The target is an IrrE N-terminal-like domain-containing protein from Clostridium, and the sequence below may be only one domain of it. IrrE itself is best known from Deinococcus, where it helps switch on the response to radiation damage. The binder is a nanobody (VHH) of 120 residues. Both chains are numbered sequentially along the sequences shown, so antibody numbering schemes don't apply.

Target sequence: MNIKQEKRARNWAYEKLIGIVELINAYKKGVQDKHELADYLGVTEVFLEEAISYYHSKYGVNYRIDNYVVYFDPLAILEIF

Starting nanobody: QVQLQESGGGLVQPGGSLRLSCAASGSISSSYIMGWYRQTPGNQRELVATISSGGNTLYADSLKGRFTISRENAENTVYLQMNSLKPEDTAIYYCKYTDSDTAFGGPHYWGQGTQVTVSS

The predicted pose of the binder on its target:
């Protein structure tokens, strides 16, 4: 597997294991710290940090979906209303 | 605990400008998001603009580039420059501080609000 294919597989895994909707669901359930969030998502804290960095490179510094804004650096969720 | 001190609100004619400021004090983290929401009577607070401690900004689409948020690095102070003000911008403007030491930001702190009135 070449470097391009390895990156695509890793990026696919980030999106499959750590969906932005699942980040919002964790926020709505009151998950408060990074260890808790990694446990909620079933991933390591290192993998979570890599996924957030991936989303930062993909979408830029923030991403709007429904009534939420997700910041990727630092990770935060804000409600528009 | 974080305390927020807002200033700069007031009465202005349509087309005019105001600059709001919000100074954060207390247990300020190295990673935070500060910003402004506004509220009219009978409505929910709505996002106006945010800025992270790293300088990344977001604006509500409805403001059409008339507002600029900025921050003073050394003082944990954010500013909202409001230009070309319209009567529909009349609202109480609230500063918000979100600590980013948690997974998603929080706890959240709000200022007391400052009234902006745009009237001829």
């Amino acid at each position: 597997m070449n470097i391009k294919q390895e990156k695509r597989a890793r990026n696919w895994a980030y999106e499959k294991l750590i969906g932005i909707v699942e980040l919002i669901n964790a926020y709505k359930k009151g998950v408060q710290d990074k260890h808790e969030l990694a446990d909620y998502l079933g991933v390591t804290e290192v993998f979570l940090e890599e996924a957030i960095s991936y989303y930062h490179s993909k979408y830029g510094v923030n991403y709007r979906i429904d009534n939420y804004v997700v910041y990727f650096d630092p990770l935060a969720i804000l409600e528009i209303f | 605990q974080v305390q927020l001190q807002e200033s700069g609100g007031g009465l202005v004619q349509p087309g005019g400008s105001l600059r709001l400021s919000c100074a954060a004090s207390g247990s300020i983290s190295s990673s935070y998001i500060m910003g402004w929401y506004r509220q009219t009577p009978g409505n929910q607070r709505e996002l106006v603009a945010t800025i992270s401690s790293g300088g990344n900004t977001l604006y509500a689409d409805s403001l059409k580039g008339r507002f600029t948020i900025s921050r003073e690095n050394a003082e944990n102070t954010v500013y909202l420059q409001m230009n070309s003000l319209k009567p529909e911008d009349t609202a109480i403007y609230y500063c918000k501080y979100t600590d980013s030491d948690t997974a998603f930001g929080g706890p959240h702190y709000w200022g007391q609000g400052t009234q902006v009135t745009v009237s001829s």

The site on the target combines helix, strand and loop. The helices supply L23, A26, Y27, K34 and L37. The strands supply N62, R64, V69, Y71, A76, I77, L78 and E79, and the loops between them add V31, Q32, D33, V61, D73, P74, L75, I80 and F81. Much of this surface is greasy, with charged and polar groups scattered through it.

In the starting complex, the binder's CDR3 residue F104 sits in a nonpolar pocket made by the target's L23, A26, Y27, V31, L37, L75 and I77. Next to it, the binder's A103 pairs backbone to backbone with Q32. CDR1 places I33 against Y71, and CDR2 places L58 against V69. From the framework, the binder's D61 forms a salt bridge with R64, and L47 pairs with I80 through the backbone.

Nothing here has been tested at the bench: the structures and the effects on binding are all computed.

## Mutant 1: L58F

Position 58 is in CDR2, where the binder's leucine touches only V69 of the target. The edit swaps it for phenylalanine.

The predicted effect is positive, and L58F becomes the current lead. F58 reaches N62, R64, V69 and Y71, and its backbone hydrogen-bonds to Y71. A likely reason is size: the larger aromatic ring covers more of this strand surface than leucine can.

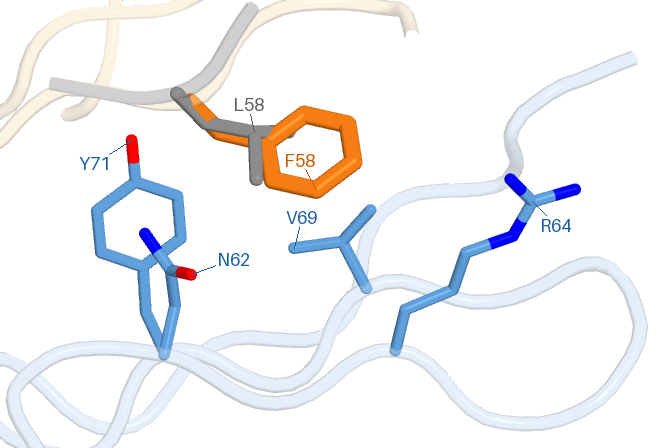
Close-up of L58F, with the old side chain in gray, the new one in orange and the target's N62, R64, V69 and Y71 in blue. Dashes in these pictures mark polar contacts in a single prediction; the text counts only contacts that most of the models share.

## Mutant 2: T102R

T102 is in CDR3 and has only light contact with the target's Q32 and D33. The edit puts a long, positively charged arginine there.

The predicted effect is neutral, so the current lead stays. R102 grazes Q32 and L75 without settling on either, while the binder's S52 loses its contact with Y71. The extra length and charge seem to find no firm partner here.

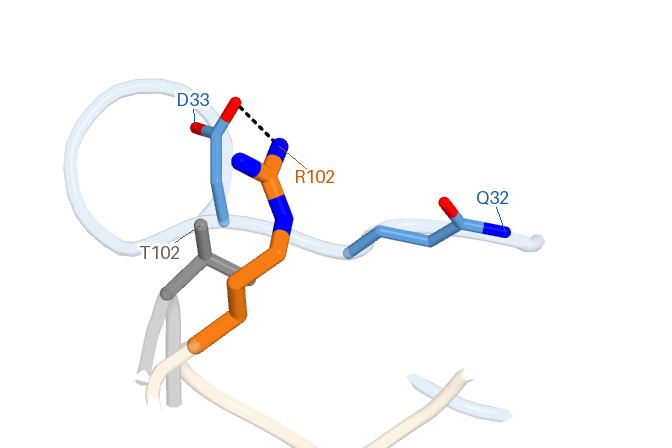
Close-up of T102R beside the target's Q32 and D33.

## Mutant 3: F58R

This edit returns to position 58, where the lead's F58 lies against N62, R64, V69 and Y71. Arginine replaces the ring.

F58R is a much poorer predicted binder and is dropped. The model can't place this mutant reliably, so there are no new contacts to interpret. One plausible cause is charge: arginine brings a positive group close to the target's own R64 and gives up the nonpolar ring.

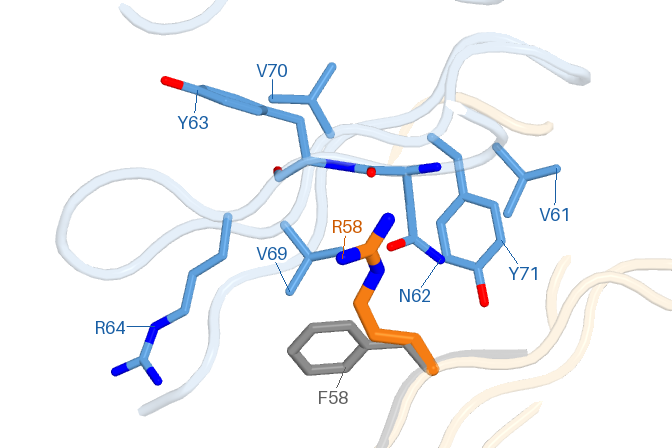
F58R laid onto the earlier design's pose, near the target's V61, N62, Y63, R64, V69, V70 and Y71.

## Mutant 4: I33K

I33 is in CDR1, and in the current lead it rests against the target's Y71 and L78. The edit makes it lysine.

This is predicted to destabilize the complex severely, and the lead is unchanged. Again the mutant has no trustworthy placement. Lysine's charge is probably costly to bury against a surface as nonpolar as L78.

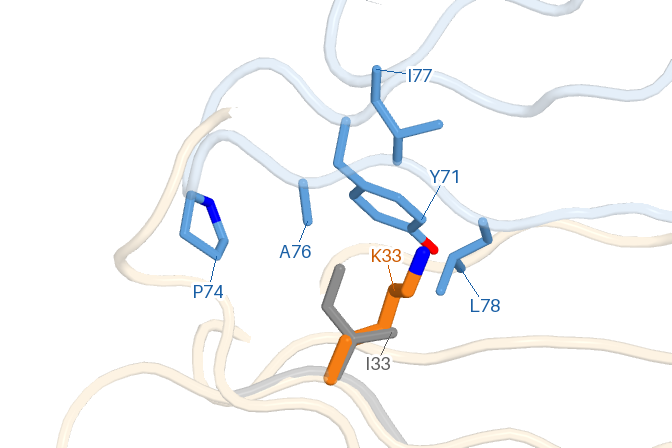
I33K laid onto the earlier design's pose, near the target's Y71, P74, A76, I77 and L78.

## Mutant 5: G105S

G105 follows F104 in CDR3 and skims the target's Y27, V31 and Q32. Serine adds a small polar side chain.

The mutant is predicted to bind about as well as the lead, which stays in place. S105 has the same light contacts with the same three residues, so a neutral result is unsurprising: the added group is small and finds no new partner.

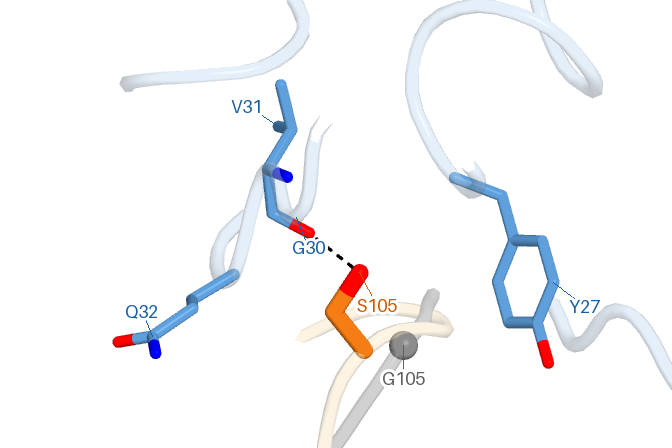
Close-up of G105S with the target's Y27, G30, V31 and Q32.

## Mutant 6: G105K

At the same glycine, with the same slight contacts to Y27, V31 and Q32, the edit is now lysine.

The predicted effect is neutral once more, and the edit isn't kept. Yet the contacts do grow: K105's side chain hydrogen-bonds to the backbone of Y27 and lies against that residue, and its own backbone pairs with Q32. Perhaps holding a flexible, charged chain in place costs about as much as these contacts return.

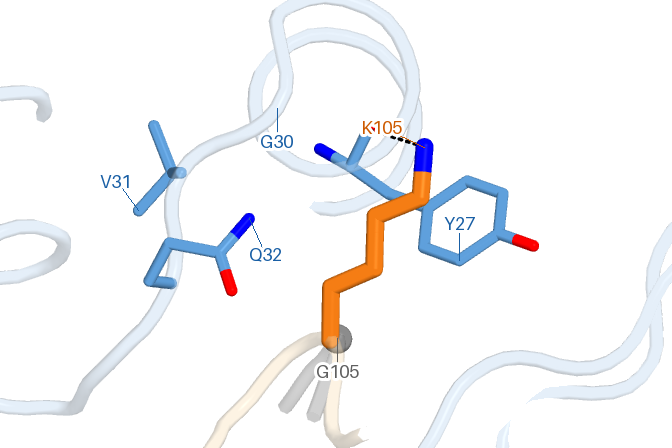
Close-up of G105K with the target's Y27, G30, V31 and Q32.

## Mutant 7: F104Y

F104 fills the pocket lined by the target's L23, A26, Y27, V31, L37, L75 and I77. Tyrosine keeps the ring and adds a hydroxyl.

No real change is predicted, and F104 remains in the lead. Y104 keeps most of the pocket contacts, and its side chain hydrogen-bonds to the backbone of L23 and Y27. The gain in polar contact may be offset by the cost of putting a hydroxyl in a greasy pocket.

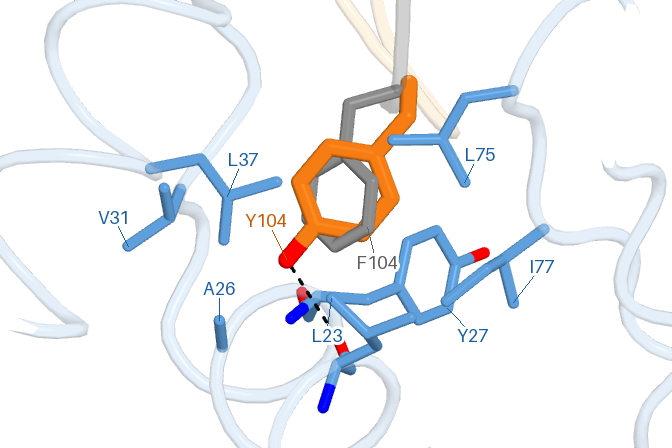
Close-up of F104Y in the pocket formed by the target's L23, A26, Y27, V31, L37, L75 and I77.

## Mutant 8: I33T

Back in CDR1, I33 still touches the target's Y71 and L78. Threonine is smaller than isoleucine and carries a hydroxyl.

I33T is a far poorer predicted binder, so isoleucine stays. The model offers no dependable pose. Like the lysine tried here before, threonine makes the position more polar, which probably suits these neighbors badly.

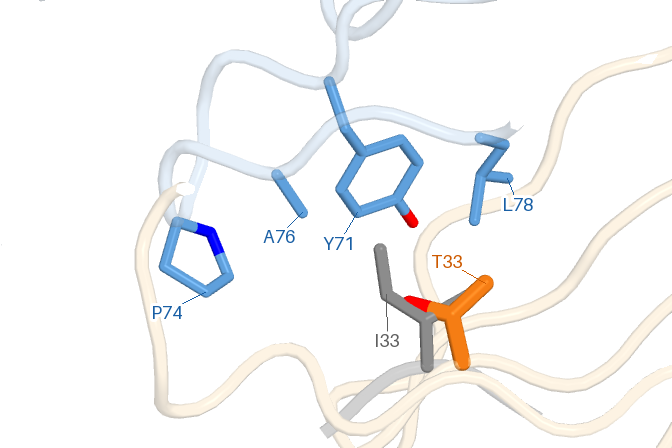
I33T laid onto the earlier design's pose, near the target's Y71, P74, A76 and L78.

## Mutant 9: I33V + G105N

Two edits come together. I33, against Y71 and L78, becomes the slightly smaller valine, and G105, lightly touching Y27, V31 and Q32, becomes asparagine.

The pair is predicted to be level with the lead, and neither edit is carried forward. V33 keeps both of isoleucine's contacts. N105's side chain hydrogen-bonds to the backbone of Y27 and V31, although F104 loses its contact with L23. Valine is nonpolar like isoleucine, which may be why it is tolerated, but the two effects can't be separated.

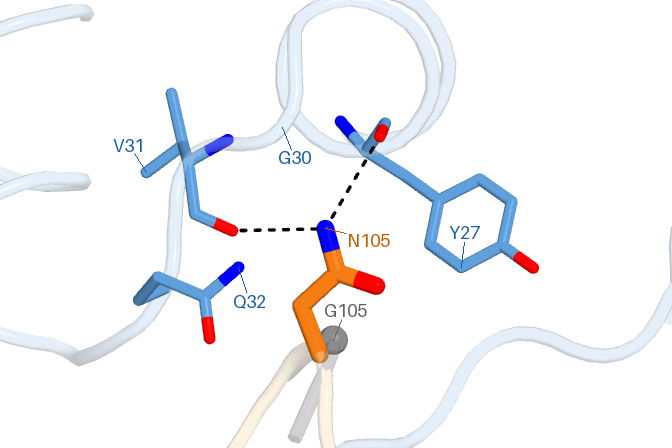
Close-up of G105N with the target's Y27, G30, V31 and Q32.

## Mutant 10: S52N

S52 is in CDR2 and leans on the target's Y71. The edit is asparagine, which is larger and still polar.

S52N is a better predicted binder and becomes the current lead, now carrying L58F + S52N. N52 touches Y71 just as serine does, and no other contact changes. The contacts therefore don't explain the gain.

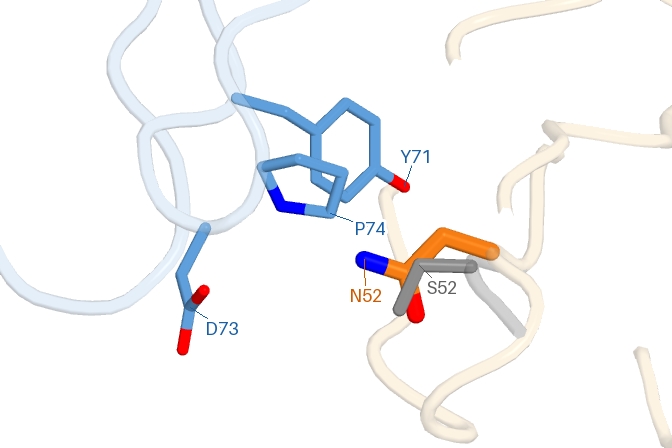
Close-up of S52N with the target's Y71, D73 and P74.

## Mutant 11: I33F + G105R

I33 contacts Y71 and L78, and G105 only brushes Y27. The edits place a bulky ring at 33 and a long, charged side chain at 105.

Together they are predicted to destabilize the complex, and the lead stands. F33 adds A76 to its contacts, and R105 reaches Y27, G30 and Q32. In exchange, the binder's T50, N52 and N56 all lose their contacts with Y71. The larger ring may crowd its CDR2 neighbors, though R105 could share the blame.

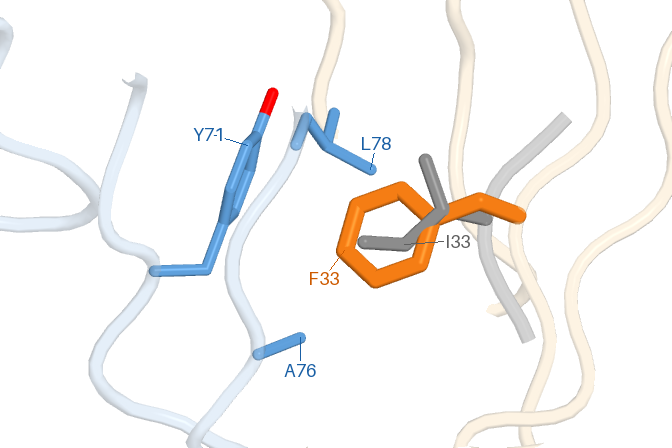
Close-up of I33F with the target's Y71, A76 and L78.

## Mutant 12: T98F + F104L

T98, at the start of CDR3, touches the target's L78. F104 occupies its pocket among A26, Y27, V31, L37, L75, A76 and I77. One edit adds a ring and the other removes one.

The predicted effect is positive, and both edits join the lead. F98 still meets L78, while L104 touches Y27, V31, Q32, L37 and I77. Elsewhere, T50 regains contact with Y71, but Y37 loses its hydrogen bond to the backbone of E79. Both new residues are nonpolar, in keeping with their surroundings, but which one brings the gain is unknown.

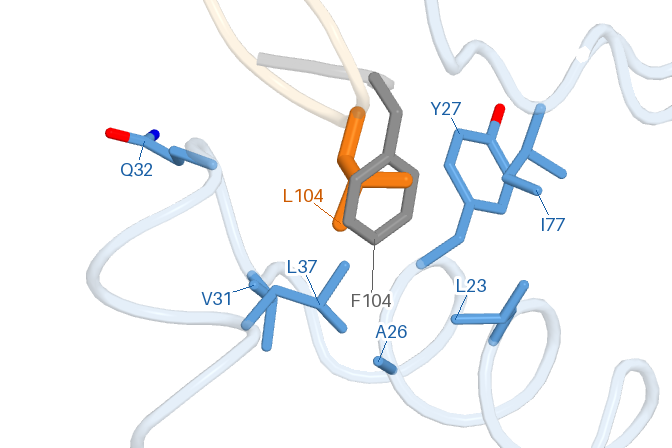
Close-up of F104L with the target's L23, A26, Y27, V31, Q32, L37 and I77.

## Mutant 13: G106F

G106 is in CDR3 and meets the target only through backbone pairing with Q32. The edit gives it a large aromatic side chain.

G106F is predicted to stabilize the complex and enters the lead. The pairing with Q32 disappears, but F106 now covers Y27 and Q32. In addition, I33 touches L78 again and Y37 recovers its bond to E79. The simplest reading is that a ring supplies nonpolar contact with Y27 that glycine can't.

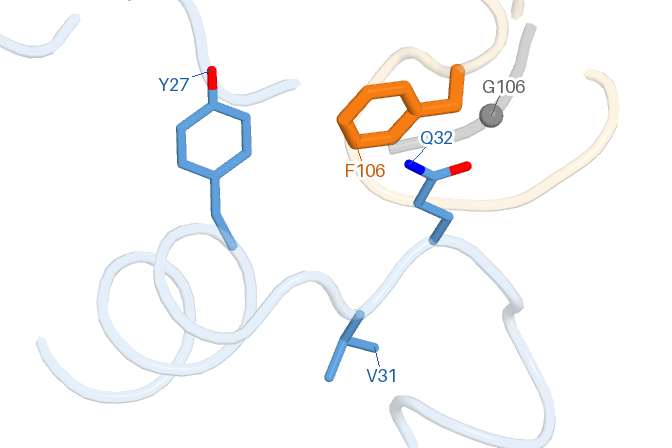
Close-up of G106F with the target's Y27, V31 and Q32.

## Mutant 14: F58R + L104F

F58 contacts N62, R64 and V69. L104 sits among A26, Y27, V31, L37, L75 and I77, with backbone pairing to L75 and I77. The edits bring arginine back to 58 and restore the original phenylalanine at 104.

The predicted effect is strongly negative, and the lead doesn't change. No reliable pose is available. Arginine at 58 fares just as badly alone in mutant 3, so its charge near R64 is a reasonable suspect; the share due to L104F can't be judged.

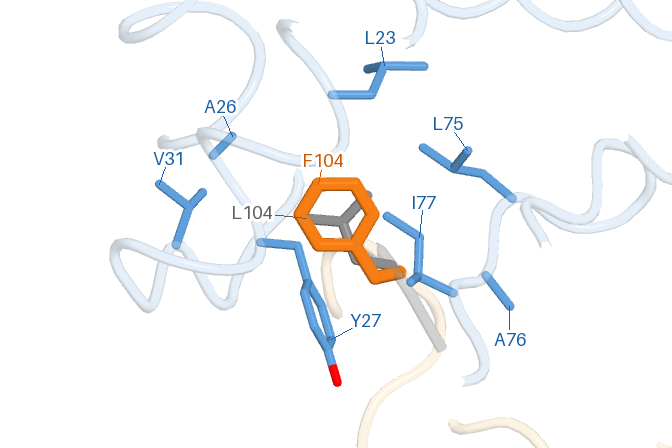
Close-up of L104F with the target's L23, A26, Y27, V31, L75, A76 and I77.

## Mutant 15: S31R

S31 is in CDR1, at the edge of the site, in slight contact with the target's D73 and P74. Arginine offers D73 an opposite charge.

The predicted effect is neutral, and serine stays. R31 does form a salt bridge with D73 and rests on P74. The cost of holding a long side chain still may cancel the benefit.

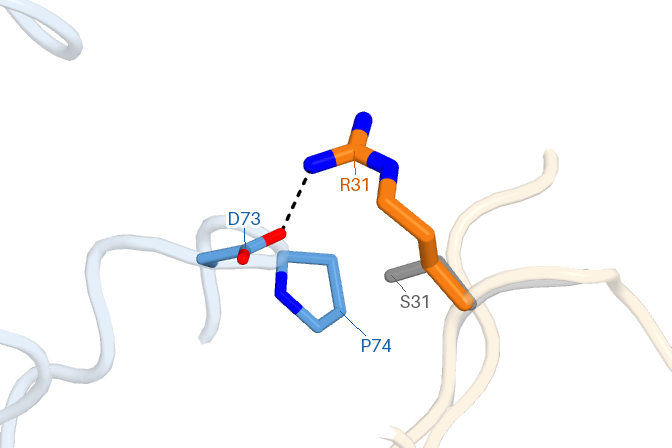
Close-up of S31R with the target's D73 and P74.

## Mutant 16: T102R

This edit repeats mutant 2 in a lead that now also has N52, F98, L104 and F106. Here T102's side chain hydrogen-bonds to the backbone of Q32.

This time T102R is a better predicted binder, and it joins the lead. R102 hydrogen-bonds to Q32 and lies against it, although L104 loses its backbone pairing with L75. In mutant 2 the arginine has no such hold on Q32, so the altered surroundings probably matter, though which of the earlier edits is responsible isn't clear.

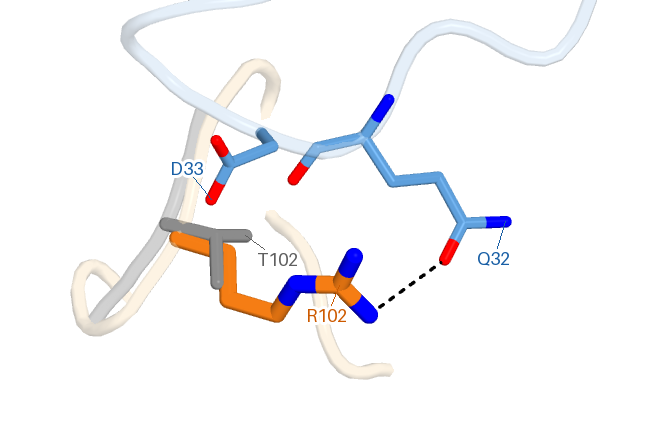
Close-up of T102R in the later lead, with the target's Q32 and D33.

## Mutant 17: S31G

S31 again has slight contact with D73 and P74. Glycine removes its side chain altogether.

The mutant is predicted to match the lead, which is kept as it is. G31 still grazes P74 but no longer reaches D73. Serine's small side chain has little contact to lose, which fits the neutral result.

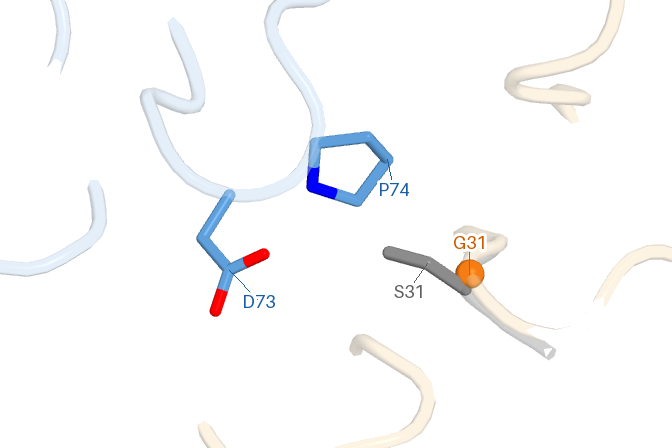
Close-up of S31G with the target's D73 and P74.

## Mutant 18: N52F + L104Y

N52 touches Y71, and its side chain hydrogen-bonds to the backbone of D73. L104 fills the pocket of A26, Y27, V31, L37, L75 and I77. Both positions receive aromatic residues.

The pair is a much poorer predicted binder, and neither edit is kept. F52 moves onto D73 and P74, while Y104 gains a side-chain hydrogen bond to the backbone of L23. Contacts from I33 to L78 and from T50 to Y71 are lost. Phenylalanine can't replace asparagine's hydrogen bond, which may contribute, but the two edits aren't separated.

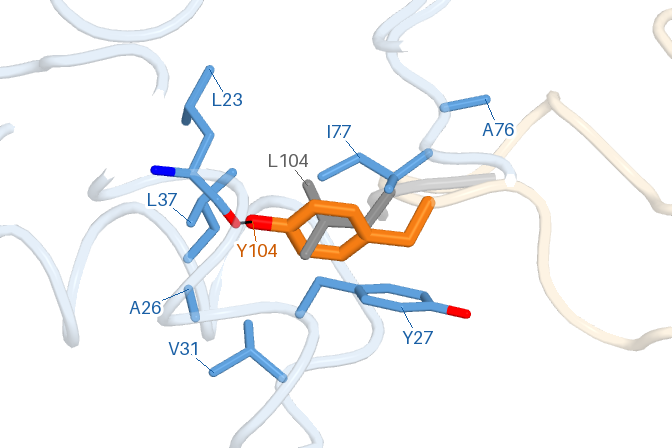
Close-up of L104Y with the target's L23, A26, Y27, V31, L37, A76 and I77.

## Mutant 19: H108Y

H108, late in CDR3, has slight contact with the target's Y27. Tyrosine is a larger aromatic residue.

The predicted effect is neutral, and histidine stays. Y108 has no lasting contact with the target, and both Y37's bond to E79 and A103's contact with L37 disappear. Those losses would suggest a poorer result, so the contacts don't fully account for this one.

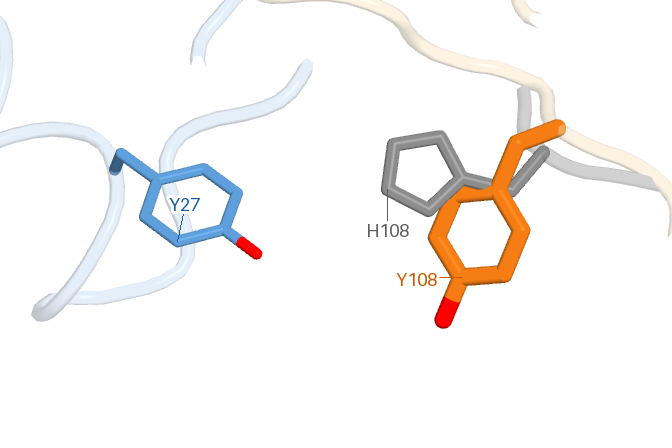
Close-up of H108Y with the target's Y27.

## The final lead

The best design is the lead set by mutant 16. It carries L58F, S52N, T98F, F104L, G106F and T102R, and is predicted to be a far better binder than the starting nanobody. The model places its interface with confidence, but whether it binds in reality is unknown.

Final nanobody: QVQLQESGGGLVQPGGSLRLSCAASGSISSSYIMGWYRQTPGNQRELVATINSGGNTFYADSLKGRFTISRENAENTVYLQMNSLKPEDTAIYYCKYFDSDRALGFPHYWGQGTQVTVSS

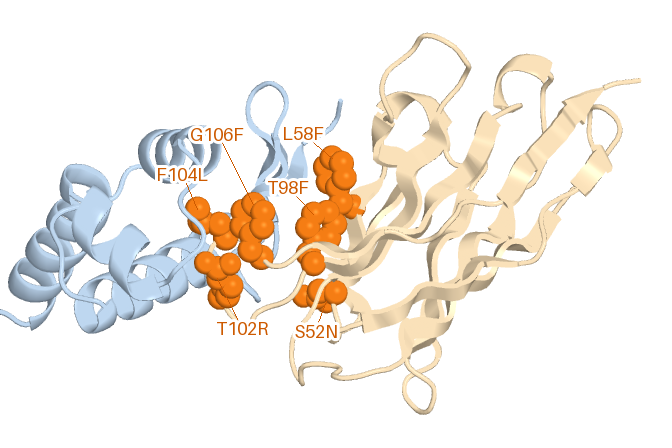
The whole final complex, with the target in pale blue, the binder in pale orange and the side chains that differ from the start as orange spheres.

## What this target wants from a binder

The predictions favor nonpolar side chains where the binder meets the greasy parts of the site. At 58, an aromatic ring across V69 and Y71 does better than leucine, while arginine beside R64 does very badly. At 33, facing Y71 and L78, isoleucine is the safest choice. Valine appears tolerated, lysine and threonine are strongly disfavored, and phenylalanine is doubtful, having been tried only alongside G105R.

The pocket around Y27, V31, L37 and I77 wants a nonpolar residue at 104. Phenylalanine and tyrosine are about equal there in an early lead; leucine arrives with T98F, so its own merit is unproven, as is that of F98 against L78. At 106, a phenylalanine over Y27 is favored over glycine.

Polar side chains have their place too. Asparagine at 52 is favored over serine, and in the final model it hydrogen-bonds to the backbone of D73. Arginine at 102 helps only in the later lead, where it engages Q32. The framework's D61 keeps its salt bridge with R64 in the final model, though no edit tests it.

Positions 31, 105 and 108 offer little. Single edits there are neutral even when they add a salt bridge or hydrogen bonds, so a new contact alone is weak evidence of a better binder. The main things to avoid are charge or added polarity at 33, positive charge at 58, and edits that pull CDR2 away from Y71.